# Side-chain replacements in an antibody Fv modelled against aspartate 1-decarboxylase

A glutamate on an acidic helix, touched by both antibody chains, marked the site on this Bacteroidota aspartate 1-decarboxylase. Loops and strands bearing hydrophobic and charged side chains made up the rest.

Target sequence: MLIQLLRTKIQQLVVSESSISYPGSIALPDELIEAAGLRLFELVHVNNATNGNRIITYVVRSKNEGLVTVNGAASKLFNKGDLIHVLAFGYFTEEDAVGFEPRIIYADAENRLIEAKTYAF

Starting Fv: VH: EVQLVQSGAEVKKPGSSVKVSCKASGGSFNKYGYSWVRQAPGQGLEWMGGIVPRFGITNYAQKFQGRVTITADESTSTAYMELSSLRSEDTAVYYCARARRFLMSSDFGSWGQGTLVTVSS VL: NFMLTQPHSVSESPGKTVTISCTRSSGSIDLGLIYWYQQRPGSAPTTVIYFDNKRPSGVPDRFSGSIDSSSNSASLTISGLKTEDEADYYCQSYDFDVHSNVFGGGTKLTVL

Here is the predicted structure of the unmutated complex.
């Protein structure tokens, strides 16, 4: 049996811009993608801690360090300066789920990596 | 400005293991990622894997998965690469390289001098 | 997983211009940044281009990098060739799907 667990979470990103003119996605800096172990085009949930909105989208590369952009029609749910969390989930066999610890990535107000931790459940 | 000094050349028998060290001086060891790249005689560069010491995050090239172990000792500012089940085709110069802050990828601006490992019967 | 394909060798005369190609086998070349390294015999590699087209301090401006999305390739261009440019050249990029570095096969530049 497969169960779904949080695989990784990026905490406290600041939306740099939102753009309706680009295909639906969230653009993240390379250092955060690598630290979180995310793939390009991976499905993620984006929670807006500022206003409570939530979307499901996919990851693309940002053009610059510190630049976090919410793209597409969903960009109307996000404003510059909003605080967001990005979550990715995985499917695990019950065997593989034993002792699994999701990776939690923390960023500063400029969206720069400052810490990575694992949780024990 | 950082110097990466590797351990000396080794001659090994097939089926044995080798552990190469890479000591970093002149910088903050735990702020960077470290990669291992090898080069067989007359051949190109081949990435083996890397580590981000502060977070204990490792990635290995699929070819070496199960045979390579990369570790770090923050107290001595030293990265290690151990390759097991050695074969004659593992004869190569093994380089360590310092990657960008908290990354194992890209921008290999500082390289060790290389360590020749010869595998012969 | 993708590969980066380079010509095995190129040659050109001093003072001329050479271009070394680096073609990505699957997925867009734009999905990862391209780096270029120079390696002289008996020495460790050194960076000559990073972030597709930028030069580290100390690298002459006759070295340049470019991306051609239509051919899915990157190029290293060396103008005003000097005999000291004779070396092996490698491109490199990061594979976000498997979190691995990928090097091209290398190109031997001969300056005749």
């Amino acid at each position: 049996m497969l169960i779904q667990l949080l695989r990784t979470k990026i905490q406290q990103l600041v939306v740099s811009e939102s753009s309706i003119s680009y295909p639906g996605s969230i653009a993240l800096p390379d250092e955060l993608i690598e630290a979180a172990g995310l793939r390009l085009f991976e499905l993620v949930h984006v929670n807006n801690a500022t206003n409570g909105n939530r979307i499901i989208t996919y990851v693309v590369r940002s053009k610059n360090e510190g630049l976090v952009t919410v793209n597409g029609a969903a960009s109307k749910l996000f404003n510059k300066g909003d605080l967001i969390h990005v979550l990715a989930f995985g499917y695990f066999t019950e065997e593989d789920a034993v002792g699994f610890e999701p990776r939690i990535i923390y960023a500063d107000a400029e969206n720069r990596l400052i810490e990575a931790k694992t949780y024990a459940f | 400005e950082v110097q990466l000094v590797q351990s000396g050349a080794e001659v090994k028998k097939p089926g044995s293991s080798v552990k190469v060290s890479c000591k970093a001086s002149g910088g903050s060891f735990n702020k960077y990622g470290y990669s291992w790249v090898r080069q067989a005689p007359g051949q190109g560069l081949e990435w083996m894997g890397g580590i981000v010491p502060r977070f204990g995050i490792t990635n290995y090239a699929q070819k070496f998965q199960g045979r390579v172990t990369i570790t770090a000792d923050e107290s001595t500012s030293t990265a290690y690469m151990e390759l097991s089940s050695l074969r004659s085709e593992d004869t190569a110069v093994y380089y360590c390289a310092r990657a960008r802050r908290f990354l194992m990828s890209s921008d290999f601006g500082s390289w060790g001098q290389g360590t020749l490992v010869t595998v012969s019967s | 997983n993708f590969m980066l394909t380079q010509p095995h060798s190129v040659s050109e005369s001093p003072g001329k211009t050479v271009t070394i190609s680096c073609t990505r086998s699957s997925g867009s070349i734009d999905l990862g940044l391209i780096y270029w390294y120079q390696q002289r015999p008996g020495s460790a590699p050194t960076t000559v281009i990073y972030f597709d087209n930028k030069r580290p301090s100390g690298v002459p401006d006759r070295f340049s990098g470019s991306i051609d999305s239509s051919s899915n390739s990157a190029s290293l261009t060396i103008s005003g060739l000097k005999t000291e440019d004779e070396a092996d050249y490698y491109c490199q990029s990061y594979d976000f799907d498997v979190h691995s570095n990928v090097f091209g096969g290398g190109t031997k530049l001969t300056v005749l």

All structures and outcomes described here came from computation rather than measurement. Residues are numbered sequentially along each chain, without an antibody numbering scheme.

In the starting model, that glutamate, target Glu34, met CDR-H3 and CDR-L3. CDR-H2 rested on target Glu115 and Ala116, while CDR-L1 reached Leu40, Phe41 and Arg61.

## 1. Heavy-chain Ile57Trp

Heavy-chain Ile57, in CDR-H2, only grazed target Ala35 and Arg103. In the Ile57Trp variant, predicted recognition of the target was far better. The tryptophan packed against Arg103, and CDR-H3 contacts rearranged, with heavy-chain Leu103 leaving the helix for target Leu113. The larger ring probably reached surface that isoleucine could not. This became the working design.

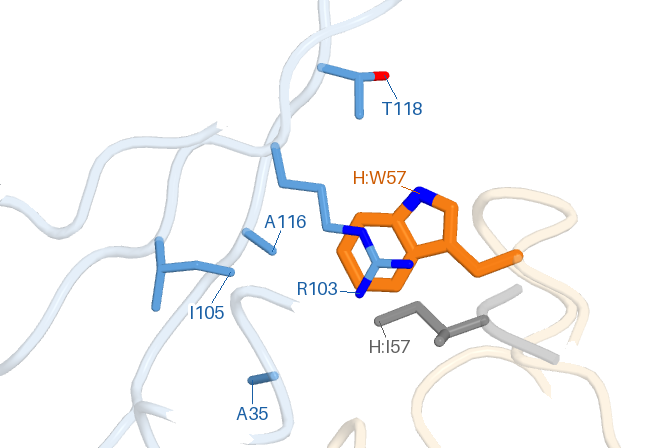
Heavy-chain Ile57Trp (old side chain gray, new orange) with target Ala35, Arg103 and Ile105 (blue). These views use one predicted model apiece and draw its polar contacts as dashes; some don't hold up in repeat predictions, and the text doesn't count them.

## 2. Light-chain Tyr94Trp and Phe96Met

In CDR-L3, Tyr94 lay against target Glu34, and Phe96 against Asp30, Ile33, Glu34 and Leu40. Modelling suggested that, upon Tyr94Trp and Phe96Met, the binder lost affinity. Tryptophan kept the Glu34 contact, whereas methionine lost it. Position 96 may prefer a ring, but the two effects were not separated.

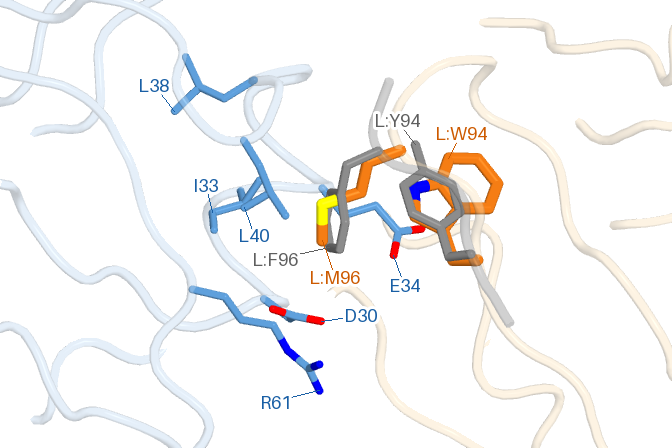
Light-chain Tyr94Trp and Phe96Met with target Asp30, Ile33, Glu34 and Leu40.

## 3. Light-chain His99Arg

Light-chain His99, in CDR-L3, rested on target Gly37. For mutant His99Arg, computed target binding was greatly diminished. Arginine hydrogen-bonded to the Gly37 backbone but came close to target Arg7 and Arg39, where repulsion probably outweighed that bond.

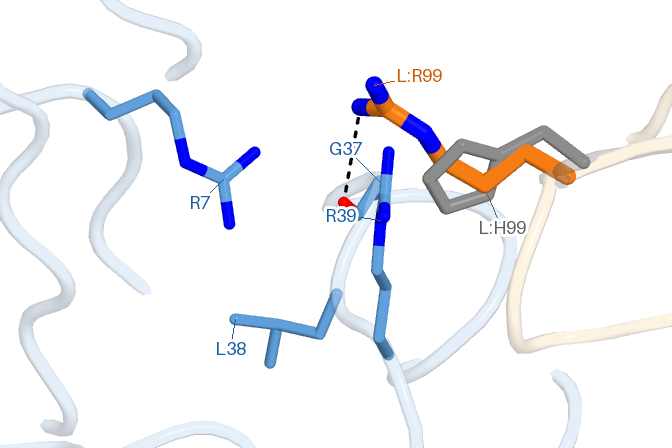
Light-chain His99Arg with target Arg7, Gly37 and Arg39.

## 4. Heavy-chain Ser105Arg and light-chain Gly32Asp

Heavy-chain Ser105 (CDR-H3) hydrogen-bonded to target Glu34, and light-chain Gly32 (CDR-L1) brushed Arg61. With Ser105Arg and Gly32Asp, predicted recognition was far poorer. The Fv could not be placed reliably, so contacts offered no explanation. Either position may have lacked room for a larger residue.

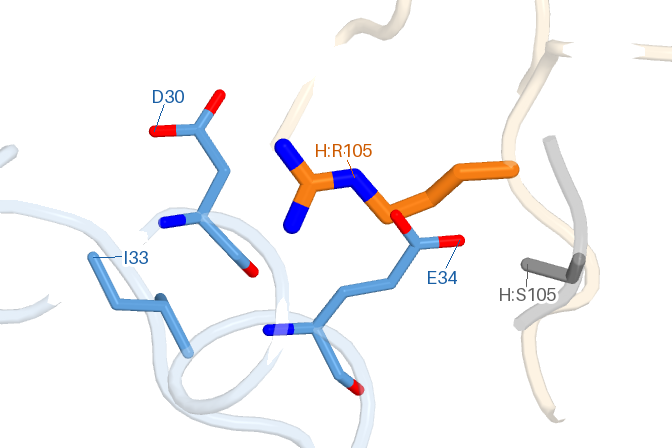
Heavy-chain Ser105Arg, laid onto the earlier pose, with target Asp30, Ile33 and Glu34.

## 5. Light-chain Tyr94Lys

Light-chain Tyr94 packed against target Glu34. Upon Tyr94Lys, the binder was predicted to lose much of its affinity. No dependable pose emerged, which suggested that a positive charge near the acidic helix was not in itself enough to replace the ring.

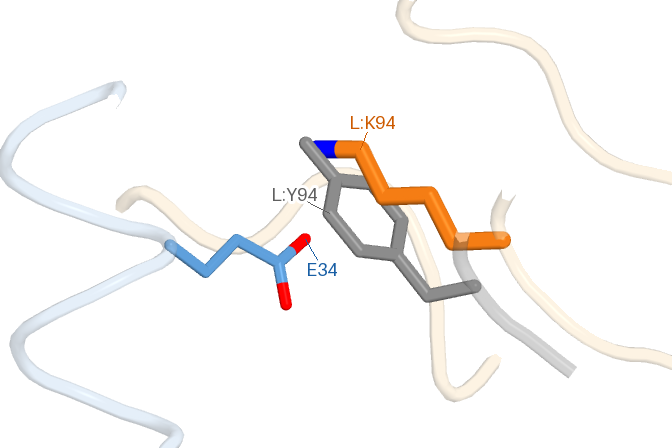
Light-chain Tyr94Lys with target Glu34.

## 6. Light-chain Leu33Lys

In the working design, light-chain Leu33 (CDR-L1) contacted target Asp30. Mutant Leu33Lys showed diminished binding in the model. Lysine only skimmed target Asp30 and Arg61, so packing was apparently given up without a salt bridge in return.

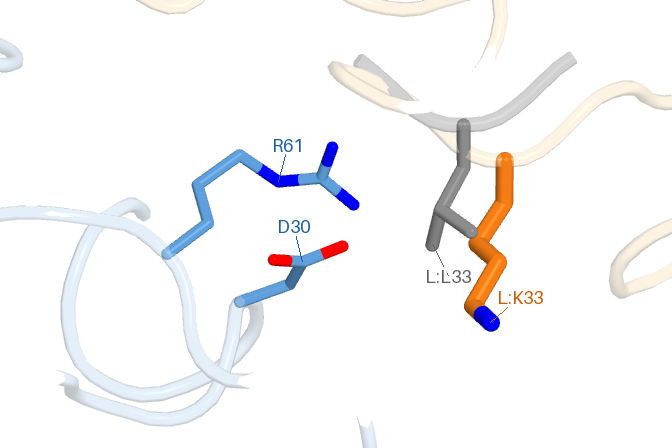
Light-chain Leu33Lys with target Asp30 and Arg61.

## 7. Heavy-chain Leu103Met

Heavy-chain Leu103, in CDR-H3, sat against target Leu113 and Ala116. In the Leu103Met variant, predicted recognition was better. Methionine lay instead on Asp30 and Glu31 of the helix, while heavy-chain Phe55 gained target Leu113 and Glu115, and Trp57 gained Ala35. The flexible, unbranched side chain may have suited the helix and let CDR-H2 settle. The replacement was carried forward.

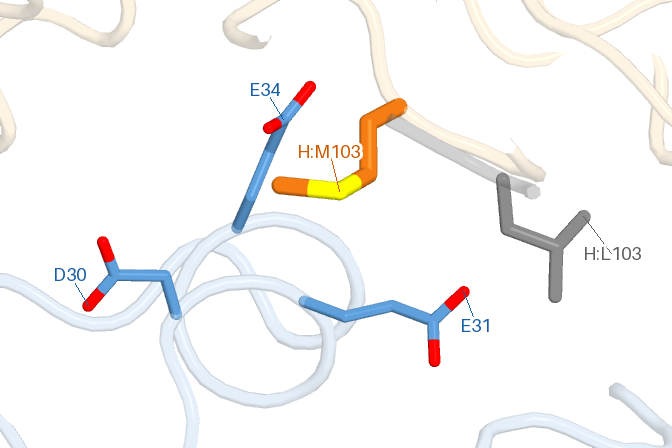
Heavy-chain Leu103Met, the old binder laid onto the new pose, with target Asp30, Glu31 and Glu34.

## 8. Heavy-chain Met103Ile and light-chain Gly32Glu

Heavy-chain Met103 covered target Asp30 and Glu31, and light-chain Gly32 scarcely reached Arg61. Modelling suggested that Met103Ile with Gly32Glu lowered affinity. Isoleucine packed on Glu31 and Glu34, and the new glutamate made no salt bridge to Arg61. Light-chain Tyr94 lost its packing on Glu34, although CDR-L2 gained polar contacts. Branching at 103 may have fitted the helix less well, but neither replacement was tested alone.

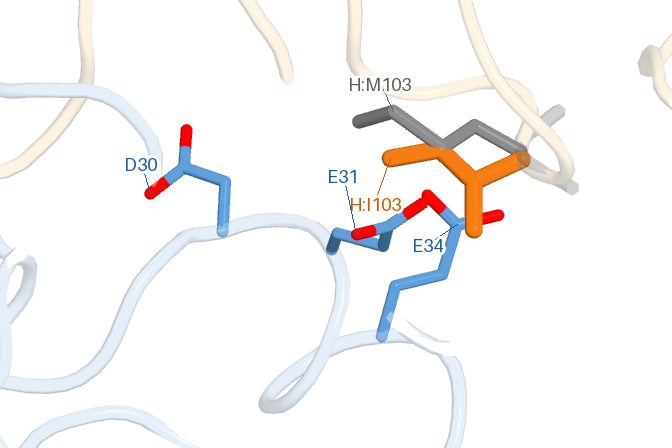
Heavy-chain Met103Ile with target Asp30, Glu31 and Glu34.

## 9. Heavy-chain Phe55Asn and Trp57Val

Together, heavy-chain Phe55 and Trp57 covered target Ala35, Arg103, Ile105, Leu113, Glu115 and Ala116. For mutant Phe55Asn/Trp57Val, predicted binding fell sharply. The model gave no trustworthy placement, plausibly because the smaller side chains could not cover this largely hydrophobic patch.

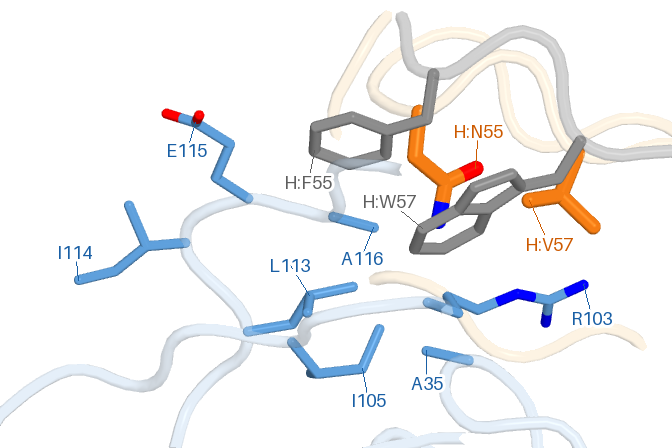
Heavy-chain Phe55Asn and Trp57Val with target Arg103, Ile105, Leu113 and Ala116.

## 10. Heavy-chain Phe102Tyr and light-chain Phe96Tyr

Heavy-chain Phe102 (CDR-H3) touched target Leu113, and light-chain Phe96 touched Asp30, Ile33, Leu40 and Arg61. With tyrosine at both positions, computed recognition was better. Tyr102 kept Leu113 and added a backbone hydrogen bond to Glu31, while Tyr96 kept Ile33 and Leu40. Heavy-chain Arg100 gained a salt bridge to target Asp30. Retained ring packing with added polar contacts probably accounted for the gain, and the pair entered the working design.

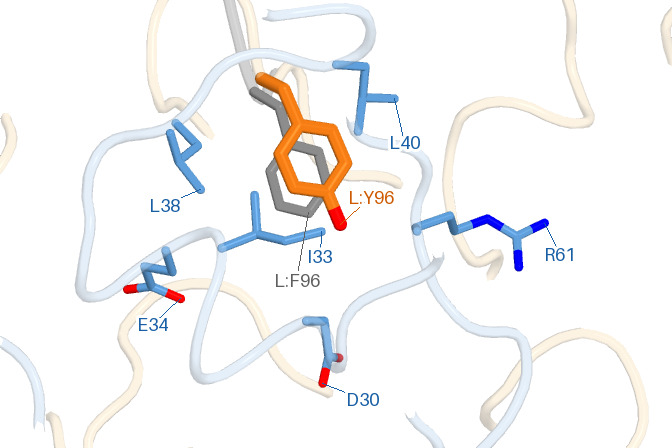
Light-chain Phe96Tyr with target Asp30, Ile33, Leu40 and Arg61.

## 11. Heavy-chain Met103Leu and light-chain Tyr94Arg

Heavy-chain Met103 lay on target Asp30 and Glu31, while light-chain Tyr94 by now hardly met Glu34. Upon Met103Leu and Tyr94Arg, the binder lost much of its modelled affinity. Arginine formed a salt bridge with Glu34, but leucine returned to target Leu113 and Ala116, and heavy-chain Arg54 and Phe55 lost contacts in that region. Leucine may have displaced CDR-H2, although a cost from arginine could not be excluded.

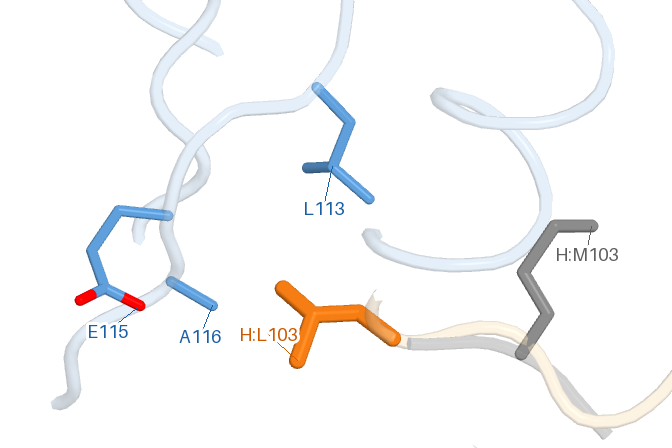
Heavy-chain Met103Leu, the old binder laid onto the new pose, with target Leu113, Glu115 and Ala116.

## 12. Heavy-chain Trp57Tyr and Tyr102Thr

Heavy-chain Trp57 spanned target Ala35, Arg103, Ile105, Leu113 and Ala116, and Tyr102 engaged Glu31 and Leu113. For mutant Trp57Tyr/Tyr102Thr, expected binding was greatly diminished. The pose shifted, Tyr57 kept only Arg103, and Thr102 scarcely reached Leu113. Shrinking both side chains probably removed packing that had held the heavy chain in place.

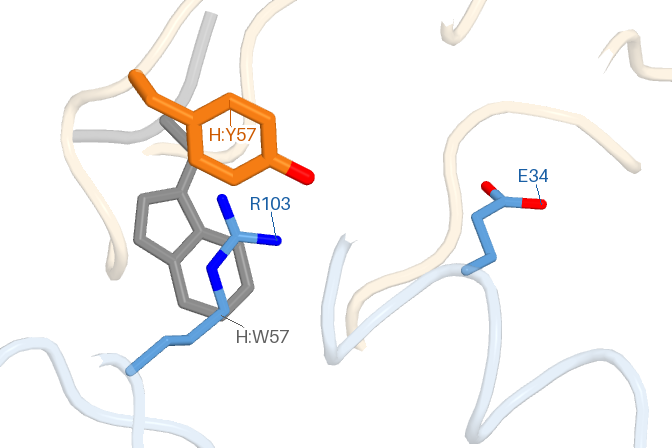
Heavy-chain Trp57Tyr, the old binder laid onto the new pose, with target Glu34 and Arg103.

## 13. Light-chain Tyr94Arg and Asn101Gly

In CDR-L3, Tyr94 grazed target Glu34, and Asn101 had no stable target contact. In the Tyr94Arg/Asn101Gly variant, predicted recognition was better. Arginine formed salt bridges with target Asp30 and Glu34 and hydrogen-bonded to the Asp30 backbone, while glycine made no lasting contact. Unlike design 11, this one had heavy-chain Met103 and light-chain Gly101, either of which may have helped arginine fit the helix. Both replacements were kept.

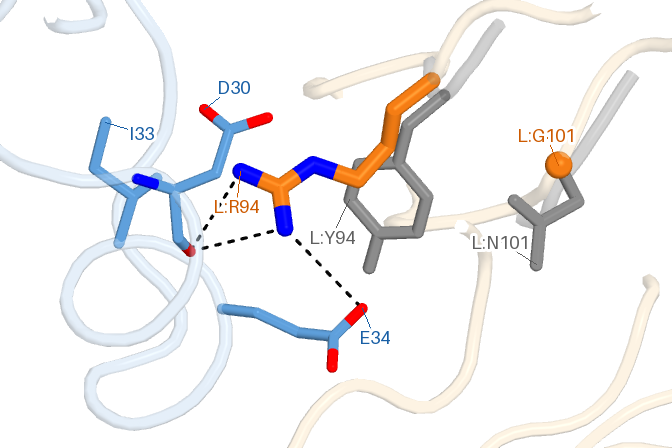
Light-chain Tyr94Arg and Asn101Gly with target Asp30, Ile33 and Glu34.

## 14. Light-chain Tyr35Asp and Phe51Met

Light-chain Tyr35 (CDR-L1) lightly touched target Asp30, and Phe51 (CDR-L2) rested on Asn64 and Glu65. Modelling suggested that, upon Tyr35Asp and Phe51Met, the binder retained about the same affinity. Aspartate made no stable contact, and methionine preserved the packing, so neither ring appeared essential. The working design was unchanged.

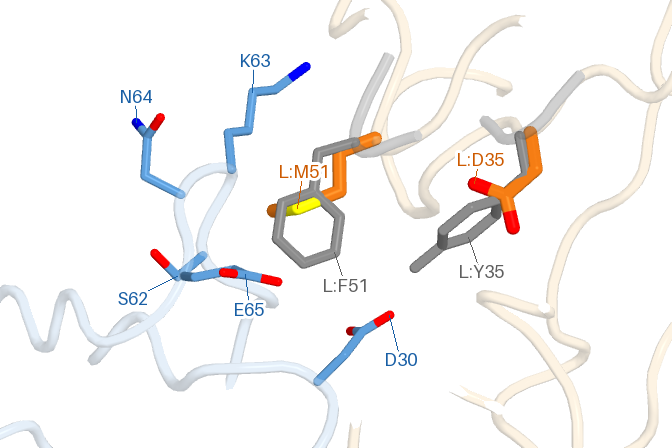
Light-chain Tyr35Asp and Phe51Met with target Asp30, Asn64 and Glu65.

## 15. Heavy-chain Phe55Ser and light-chain Phe51Tyr

Heavy-chain Phe55 lay across target Leu113, Glu115 and Ala116, and light-chain Phe51 across Asn64 and Glu65. For mutant Phe55Ser/Phe51Tyr, computed binding was diminished. Tyrosine kept the loop contacts and added target Lys63, but serine had no steady partner, and heavy-chain Trp57 lost Leu113. Removing the ring at 55 was the likelier cause, though it was not isolated.

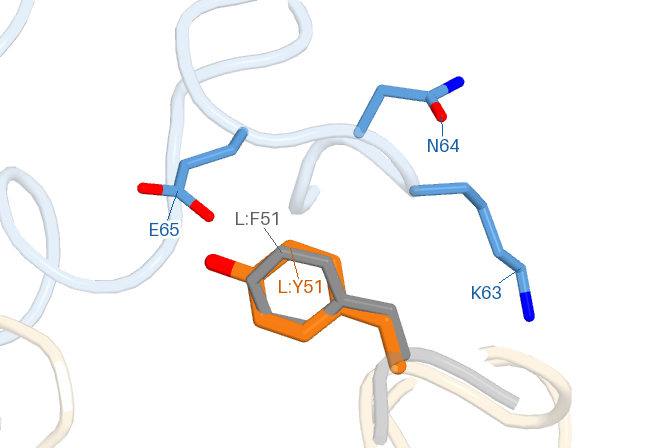
Light-chain Phe51Tyr with target Lys63, Asn64 and Glu65.

## What the predictions favored

Design 13 was the best overall, with far better predicted binding than the start. It carried heavy-chain Ile57Trp, Phe102Tyr and Leu103Met, and light-chain Tyr94Arg, Phe96Tyr and Asn101Gly.

Final Fv: VH: EVQLVQSGAEVKKPGSSVKVSCKASGGSFNKYGYSWVRQAPGQGLEWMGGIVPRFGWTNYAQKFQGRVTITADESTSTAYMELSSLRSEDTAVYYCARARRYMMSSDFGSWGQGTLVTVSS VL: NFMLTQPHSVSESPGKTVTISCTRSSGSIDLGLIYWYQQRPGSAPTTVIYFDNKRPSGVPDRFSGSIDSSSNSASLTISGLKTEDEADYYCQSRDYDVHSGVFGGGTKLTVL

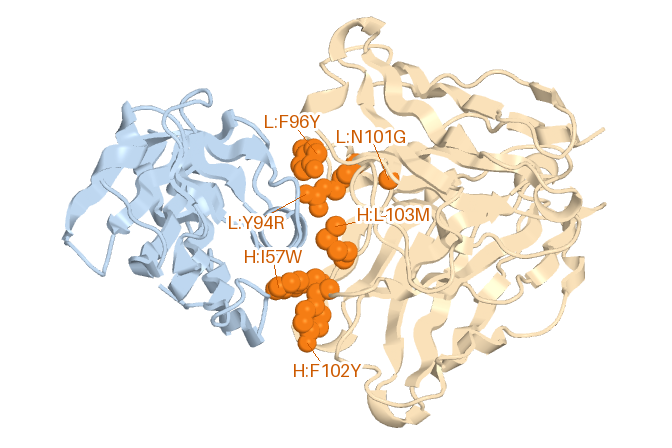
The final complex, with the target pale blue, the binder pale orange and side chains that differ from the start as orange spheres.

Over the target patch around Ile105, Leu113 and Ala116, the predictions favored large aromatics: heavy-chain Phe55, Trp57 and Tyr102. Along the acidic helix they favored unbranched methionine at heavy-chain 103, with Ser105 retained as a hydrogen-bond partner for Glu34. Light-chain Tyr96 supplied a ring against target Ile33 and Leu40. Light-chain Arg94 paired with Asp30 and Glu34, but was favored only alongside light-chain Gly101 and heavy-chain Met103.

The predictions disfavored arginine at light-chain 99, near the target's own arginines, and lysine at light-chain 33 or 94. On the weaker evidence of paired replacements, they also argued against smaller side chains at heavy-chain 55, 57 and 102, arginine at heavy-chain 105, and acidic residues at light-chain 32.